Shaping a minibinder for an RNA 2',3'-cyclic phosphodiesterase

A lone tryptophan lies among the phenylalanines, histidines and arginines of the binding site on this target, an RNA 2',3'-cyclic phosphodiesterase from Candidatus Woesearchaeota. The binder is a helical protein of 81 residues. All structures and binding outcomes here are computed, and none comes from an assay.

Target sequence: MRLFIAVALPDDERAQLARYQEQVDVAGLRPARQFHVTLRFIGEQLPDDCDLDALKERLSRFCFRPFDASLTAIGSFGSRVVWTGVSGAWQELKRNVDDALGFPAGQDAEPGFVPHVTLFRAKMPGGSGTMDLTRFPAPPTLRFTVSHVTLYESTLTSQGPVYTALAQSI

Starting binder: QSFKNKSKKEKLDVIIRFVEFLEDDDLDILRKELRKLRKAKKEGSEDFDKLFDEFEEKFKELFGEDVDLDKLFDKFIKLIQ

Modelled complex:
Amino acid sequence: MRLFIAVALPDDERAQLARYQEQVDVAGLRPARQFHVTLRFIGEQLPDDCDLDALKERLSRFCFRPFDASLTAIGSFGSRVVWTGVSGAWQELKRNVDDALGFPAGQDAEPGFVPHVTLFRAKMPGGSGTMDLTRFPAPPTLRFTVSHVTLYESTLTSQGPVYTALAQSI
Amino acid sequence: QSFKNKSKKEKLDVIIRFVEFLEDDDLDILRKELRKLRKAKKEGSEDFDKLFDEFEEKFKELFGEDVDLDKLFDKFIKLIQ
């Protein structure tokens, strides 16, 4: 069971990113098929005294003030991943979600949490050297409203991961 | 402080954050090994240094021996600071 908490990009913005991916002519990369900002990877590490049903209920009661987000700059780590940053009140959202769900602030607090959207991953193991980002067109100027947080389960299939929404904030 | 000069326990924290940042299915086997190391660190296991060295060799093999992991992690540390 592979759980995570994220904000999915809306359908129109997902379509624009898919079109952006088609403009990239760099060998050895596979496009990300899901566009989201991960707030916490849970895996199987639920909060103390909390089962999955309790976690779903806590998230379903969570609410926050919506905010606007925008894609910022493209980045990479070797040849393993290409990503874009996102602006917005992400640090506050991350902190409030973790608190509402019962994750310990001091133990698994994530100073240096960096909100981002993955655009490409490497097709193969390896990833030495520096990615030449000048070969990438500028990502589209996208703005979207962040108004919901979703609990996902990731299931690995022969065709890659499938994400199932288990619960959503108000 | 650069990744090369961090203690093995500090290096583990960086690597865990990096693997979570990637969200890459090809690295899924590393998540199981990282969970074991995280537990050994928390419990103060005497075997931690040995387990970390064995993990680090596996990690390097997945990325290839010509990969400068110190430089890669220095870039990642700078991003998350």
């Amino acid at each position: 069971m592979r759980l995570f908490i994220a904000v999915a990009l809306p359908d129109d913005e997902r379509a624009q990113l898919a079109r952006y991916q088609e403009q990239v002519d760099v060998a050895g990369l596979r496009p990300a098929r899901q566009f989201h900002v991960t707030l916490r990877f849970i895996g199987e590490q639920l909060p103390d005294d909390c089962d999955l049903d309790a976690l779903k209920e806590r998230l379903s009661r969570f609410c926050f003030r919506p905010f606007d987000a925008s894609l910022t700059a493209i980045g990479s780590f070797g040849s393993r991943v290409v990503w874009t940053g996102v602006s917005g009140a992400w640090q506050e959202l991350k902190r409030n979600v973790d608190d509402a769900l019962g994750f310990p602030a001091g133990q698994d607090a994530e100073p240096g949490f960096v909100p981002h959207v993955t655009l490409f991953r490497a097709k193969m193991p390896g990833g030495s050297g520096t990615m030449d980002l000048t070969r990438f067109p500028a990502p589209p100027t996208l703005r979207f409203t962040v108004s919901h947080v979703t609990l996902y389960e990731s299931t690995l299939t022969s065709q890659g991961p499938v994400y199932t929404a288990l619960a959503q904030s108000i | 402080q650069s990744f090369k000069n961090k203690s093995k326990k500090e290096k583990l924290d960086v690597i865990i954050r990096f693997v979570e940042f990637l969200e890459d299915d090809d690295l899924d086997i590393l998540r199981k090994e990282l969970r074991k190391l995280r537990k050994a660190k928390k419990e103060g296991s005497e075997d931690f240094d040995k387990l970390f060295d064995e993990f680090e060799e596996k990690f390097k093999e997945l990325f290839g021996e010509d990969v400068d992991l110190d430089k890669l992690f220095d870039k990642f540390i700078k991003l998350i600071q």

Every mutation is in the binder. Each variant is made from, and compared with, the template: the best design so far, initially the starting binder.

1. Q: With F21Y, D28T, D66Y and L79Q, is the binder predicted to attach better than before? A: No, far less well, and no reliable pose emerges. In the template, F21 in helix 1 and L79 in helix 4 both lie against the target's F77 and W83, while D28 pairs with the target's R2. Adding polar groups to that aromatic patch and removing the charge could each be costly.

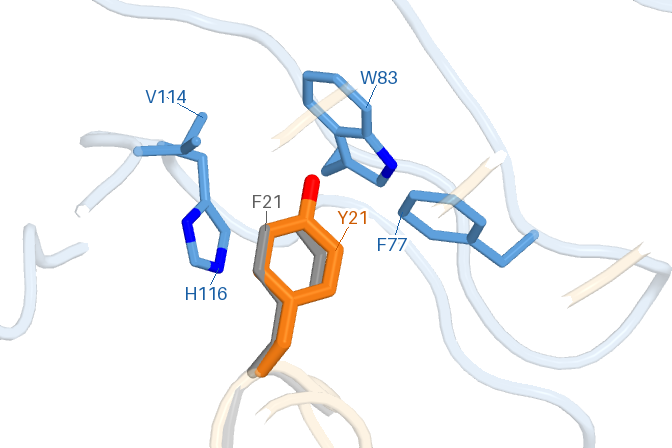
F21Y overlaid on the template's pose near the target's F77, W83, V114 and H116, with the old side chain gray, the new one orange and target residues blue. Throughout, dashed lines are the polar contacts of just the one model drawn; only those that persist from model to model count as bonds in the text.

2. Q: Rate E20Y, D25S, F63Y and V67Y: does the prediction say helps, hurts or neutral? A: Hurts, greatly. Y20 and Y63 keep their predecessors' contacts with the target's F41 and R80, and Y67 finds the target's G78 and R80 backbone. In helix 2, however, S25 gives up the salt bridge to the target's R2, a plausible cause since serine is short and uncharged.

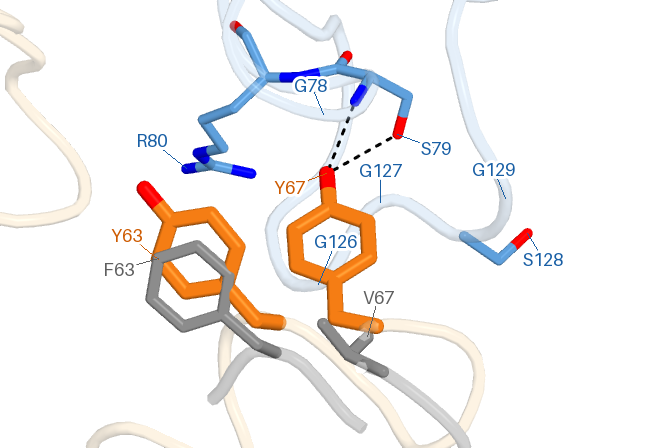
V67Y and F63Y near the target's G78, R80 and S128.

3. Q: Would the R17H, F18I, L22M and L72V variant be expected to bind better or worse than the template? A: Much worse, with no dependable pose. In the template's helix 1, R17 hydrogen-bonds to the target's backbone at P111 and G112, F18 rests on the target's F77, and L22 on its V81. Reshaping these together may spoil the helix's fit.

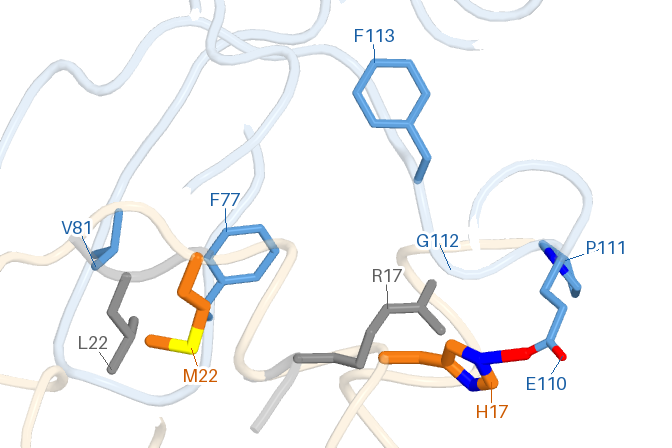
R17H and L22M near the target's F77, V81, P111 and G112.

4. Q: Is predicted binding preserved, improved or reduced following R17F, E23A, D28S and R38Q? A: Sharply reduced, and the binder cannot be placed with confidence. The template's E23, in the loop after helix 1, hydrogen-bonds to the target's H36 and T38, which alanine's side chain cannot do. Phenylalanine likewise cannot replace R17's hydrogen bonding, nor serine D28's salt bridge.

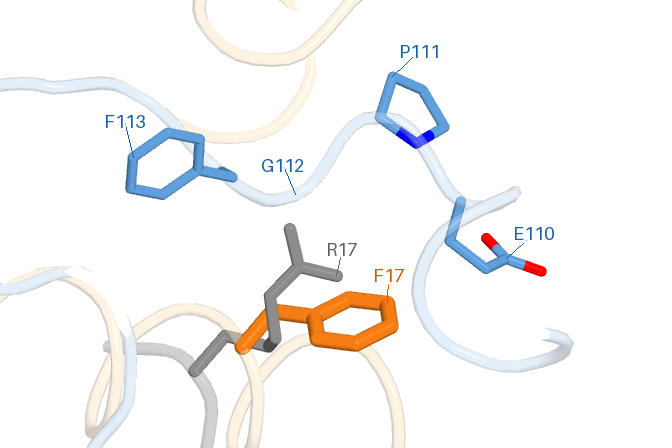
R17F near the target's E110, P111, G112 and F113.

5. Q: Is the combination R38V, V67F and I80V harmful or helpful in the model? A: Harmful, apparently. Binder position 38 has no lasting contact either way, and loop position 67 moves from the target's S128 to G78. The smaller V80, in helix 4, keeps the target's V114 but trades G112 for P111. These small shifts do not clearly explain the decline.

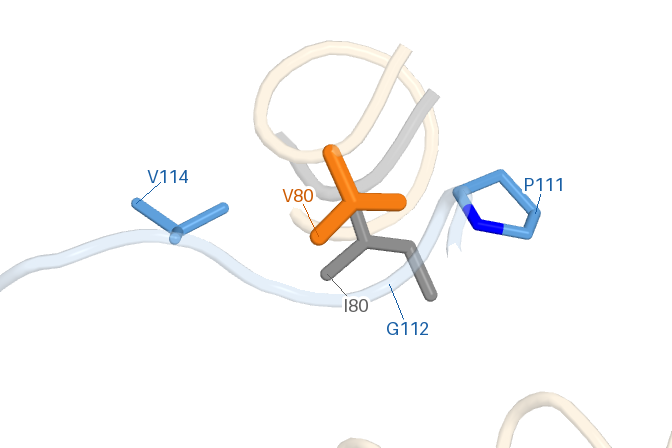
I80V near the target's P111, G112 and V114.

6. Q: Can the F18L, F76S and L79F variant out-bind the template in the prediction? A: No, it falls far short and lacks a trustworthy pose. The template's F18, F76 and L79 all gather around the target's F77. Removing rings from the first two while enlarging the third probably disrupts this hydrophobic cluster.

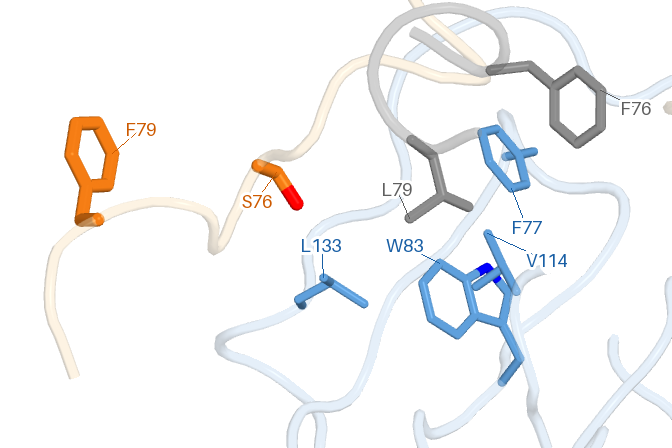
L79F and F76S overlaid on the template's pose near the target's F77, W83 and V114.

7. Q: After E23N, R31K and R35A, is the binder expected to attach better? A: No, less well. N23 keeps the backbone hydrogen bond to the target's R121, but bonds to R2 instead of H36 and T38, perhaps because asparagine lacks glutamate's reach and charge. In helix 2, K31 loses R31's contact with the target's F41, and A35 replaces a residue that only grazed the target.

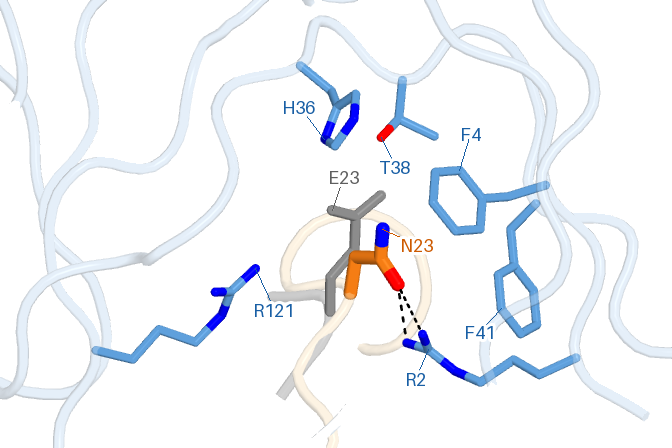
E23N near the target's R2, H36, T38 and R121.

8. Q: Rate D25E, D26S and L62E: helps, hurts or neutral for predicted binding? A: Helps, and this variant becomes the template. The longer E25 keeps the salt bridge to the target's R2 and the contacts with L156 and P161, and now also lies along R2. S26 swaps a salt bridge with the target's R30 for a hydrogen bond to R80. In helix 3, E62 loses a backbone bond to the target's G126, while neighboring F63 gains one to R80. A closer fit around R2 and R80 may explain the gain.

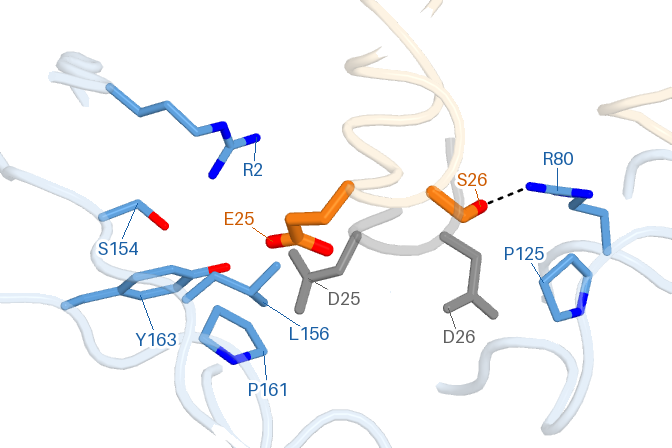
D25E and D26S near the target's R2, R80, L156 and P161.

9. Q: Would the E25D, V67F and I80Y variant bind better or worse than the template, as modelled? A: Worse. D25 retains the salt bridge but no longer lies along the target's R2, and the binder's F63 loses its backbone bond to the target's R80. F67 settles on the target's S128, and Y80 spreads across its P111 to V114. Broader contact evidently need not mean a better fit.

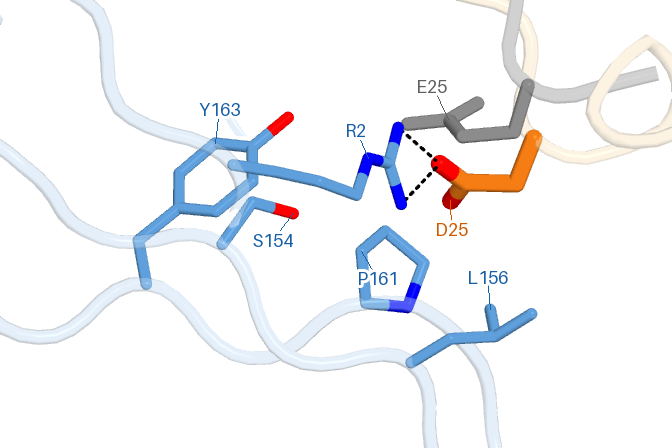
E25D near the target's R2, L156 and P161.

10. Q: Following K6M, D13P, R17N and R31N, is computed binding preserved, improved or reduced? A: Improved, so all four mutations enter the template. In helix 1, P13 meets the target's D108 and P111, where D13 had no stable contact. R17 had come to merely brush this loop, whereas N17 rests on the target's P111 and hydrogen-bonds to the G112 backbone. The binder's K41 also gains a salt bridge to the target's D108. M6 and N31 make no lasting contact, but removing the acid at 13 and the base at 31 may ease repulsion from the target's D108 and R2, respectively.

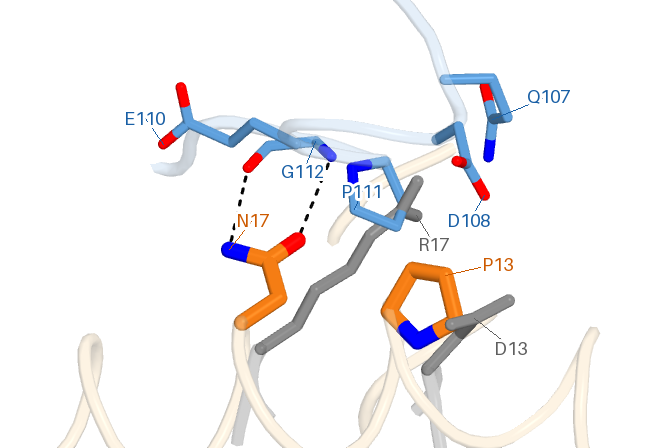
R17N and D13P near the target's D108, P111 and G112.

11. Q: Is the set F18Y, E25A, K41R and I80L predicted to be harmful or helpful? A: Very harmful, apparently. Y18 and L80 keep their predecessors' contacts, but A25 cannot pair with the target's R2, and R41 does not maintain the bridge to the target's D108. The binder's F21 also loses the target's W83 and its backbone bond to H116, suggesting that the disturbance spreads.

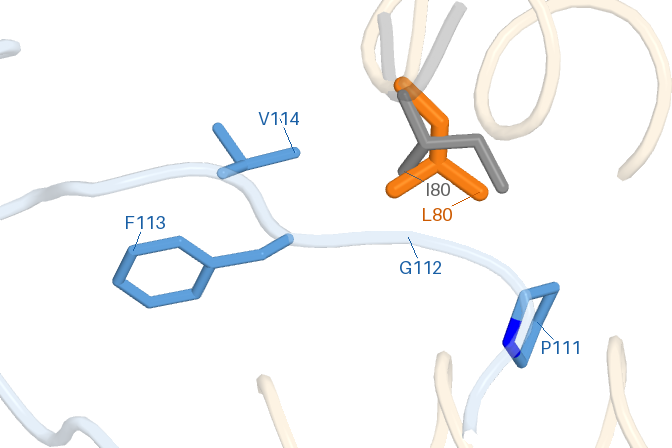
I80L near the target's P111, G112, F113 and V114.

12. Q: Can the N17F, E25D, E62V and I80K variant be expected to out-bind the template? A: No, it falls well short, with no credible pose. Phenylalanine lacks the amide with which N17 can bond to the target's G112, and lysine brings charge to where I80 touches the target's P111 and V114. Either could matter, as could the shorter acid at 25 or the change at 62.

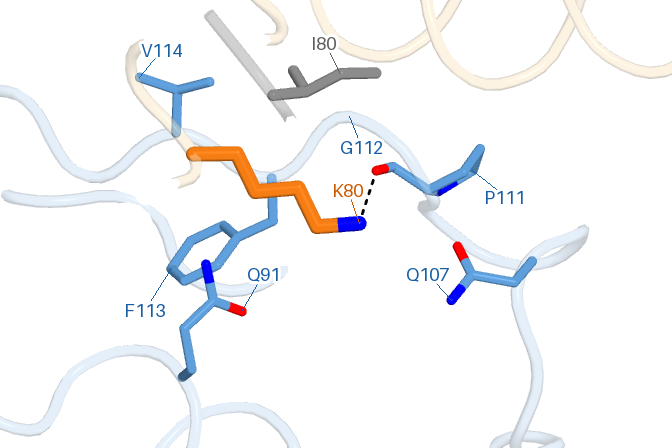
I80K near the target's P111, G112 and V114.

13. Q: With E20P, E23R, E25R and L79E, does the model have the binder attaching better? A: No, far less well, and its placement is uncertain. Arginines replace acids that face the target's H36, T38 and R2, inviting repulsion in an arginine-rich region. Proline may distort helix 1, and E79 would bring charge to the target's F77 and W83.

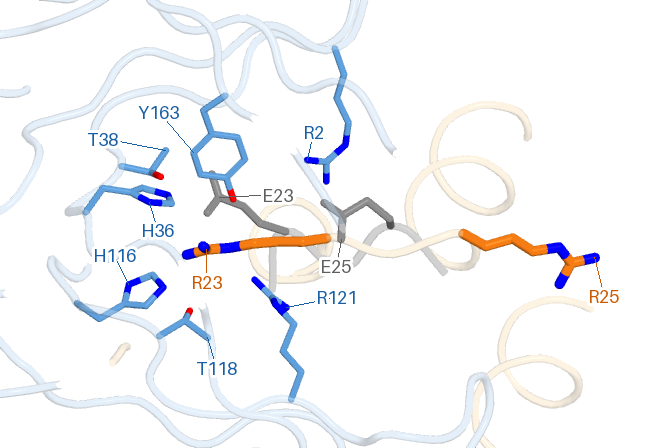
E23R and E25R overlaid on the template's pose near the target's R2, H36, T38 and R121.

14. Q: Rate F21Y, L27F and D28G by predicted effect: helps, hurts or neutral? A: Hurts badly, leaving no reliable pose. The template's F21 nestles among the target's F77, W83, V114 and H116, where a hydroxyl may not fit. Yet, as in variant 1, the acid facing the target's R2 disappears too, so tyrosine cannot be singled out. F27 also adds bulk where L27 meets the target's R80.

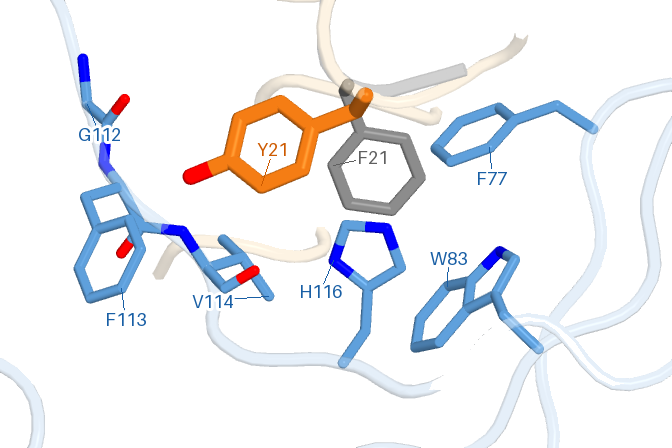
F21Y near the target's F77, W83, V114 and H116.

15. Q: Would the P13W, N17R and F76W variant be predicted to bind better or worse than the template? A: Worse. W13 shifts from the target's D108 and P111 to G112. R17 loses the hydrogen bond to the target's G112 and pairs with D108, while the binder's K41 loses that partner. W76 keeps the target's F77 and adds V114. The target's loop may suit compact side chains at 13 and 17.

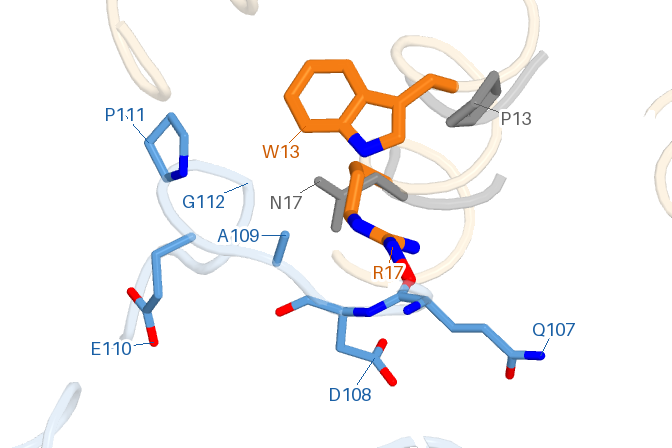
N17R and P13W near the target's D108, P111 and G112.

16. Q: Is modelled binding preserved, improved or reduced following V14I, F21L, D24V and D28W? A: Greatly reduced. L21 no longer reaches the target's W83, while V24 and W28 forfeit salt bridges to the target's R80 and R2. The binder's L22 and E23 also lose their backbone bonds to the target's R121, suggesting that this whole stretch loosens. I14, like V14, only skims the target.

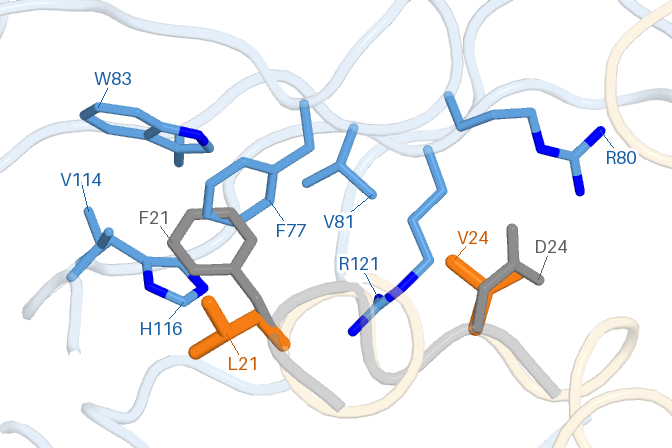
F21L and D24V near the target's F77, R80, W83 and R121.

17. Q: Are F21M, D24Q, L27E and I80N together harmful or helpful to computed binding? A: Strongly harmful, apparently, with no convincing pose. Methionine lacks the flat ring that F21 sets against the target's aromatics, and glutamine lacks D24's charge for the target's R80. E27 and N80 replace hydrophobic residues that touch the target. Any of these may contribute.

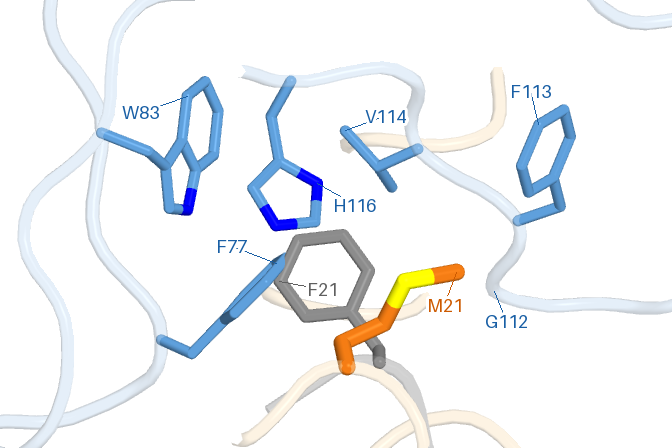
F21M near the target's F77, W83, V114 and H116.

The best design overall is variant 10, which carries K6M, D13P, R17N, D25E, D26S, R31N and L62E. It is predicted to bind far better than the starting binder, with a confidently modelled interface.

Final binder: QSFKNMSKKEKLPVIINFVEFLEDESLDILNKELRKLRKAKKEGSEDFDKLFDEFEEKFKEEFGEDVDLDKLFDKFIKLIQ

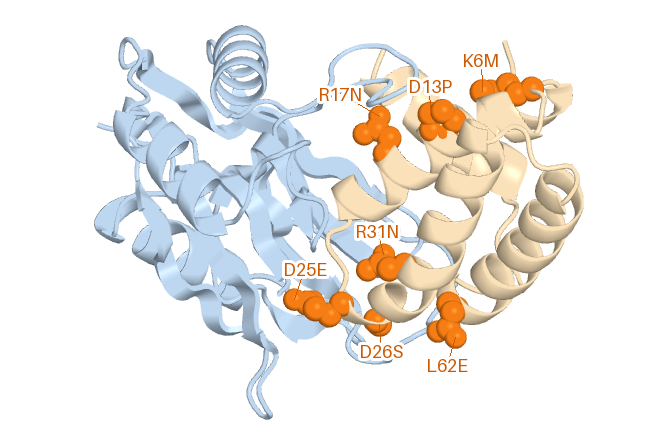
The final complex, with the target pale blue, the binder pale orange and side chains that differ from the start as orange spheres.

What does this target want? Every variant combines mutations, so preferences at single positions are inferences. The predictions favor a hydrophobic cluster around the target's F77, W83 and V114: phenylalanine at binder positions 18, 21 and 76, leucine at 79 and isoleucine at 80.

They also favor a run of acids on the binder: E23 for the target's H36 and T38, D24 for its R80, and E25 and D28 for its R2. The backbone of binder residues 21 to 23 bonds to the target's H116 and R121. Compact P13 and N17, supported by K41, suit the target's loop from D108 to G112, while S26, L27, E62 and F63 gather at its R80.

The predictions argue against neutralizing or reversing the acids at 23, 24, 25 and 28, replacing F21, putting polar side chains at 79 or 80, and adding bulk at 13 or 17.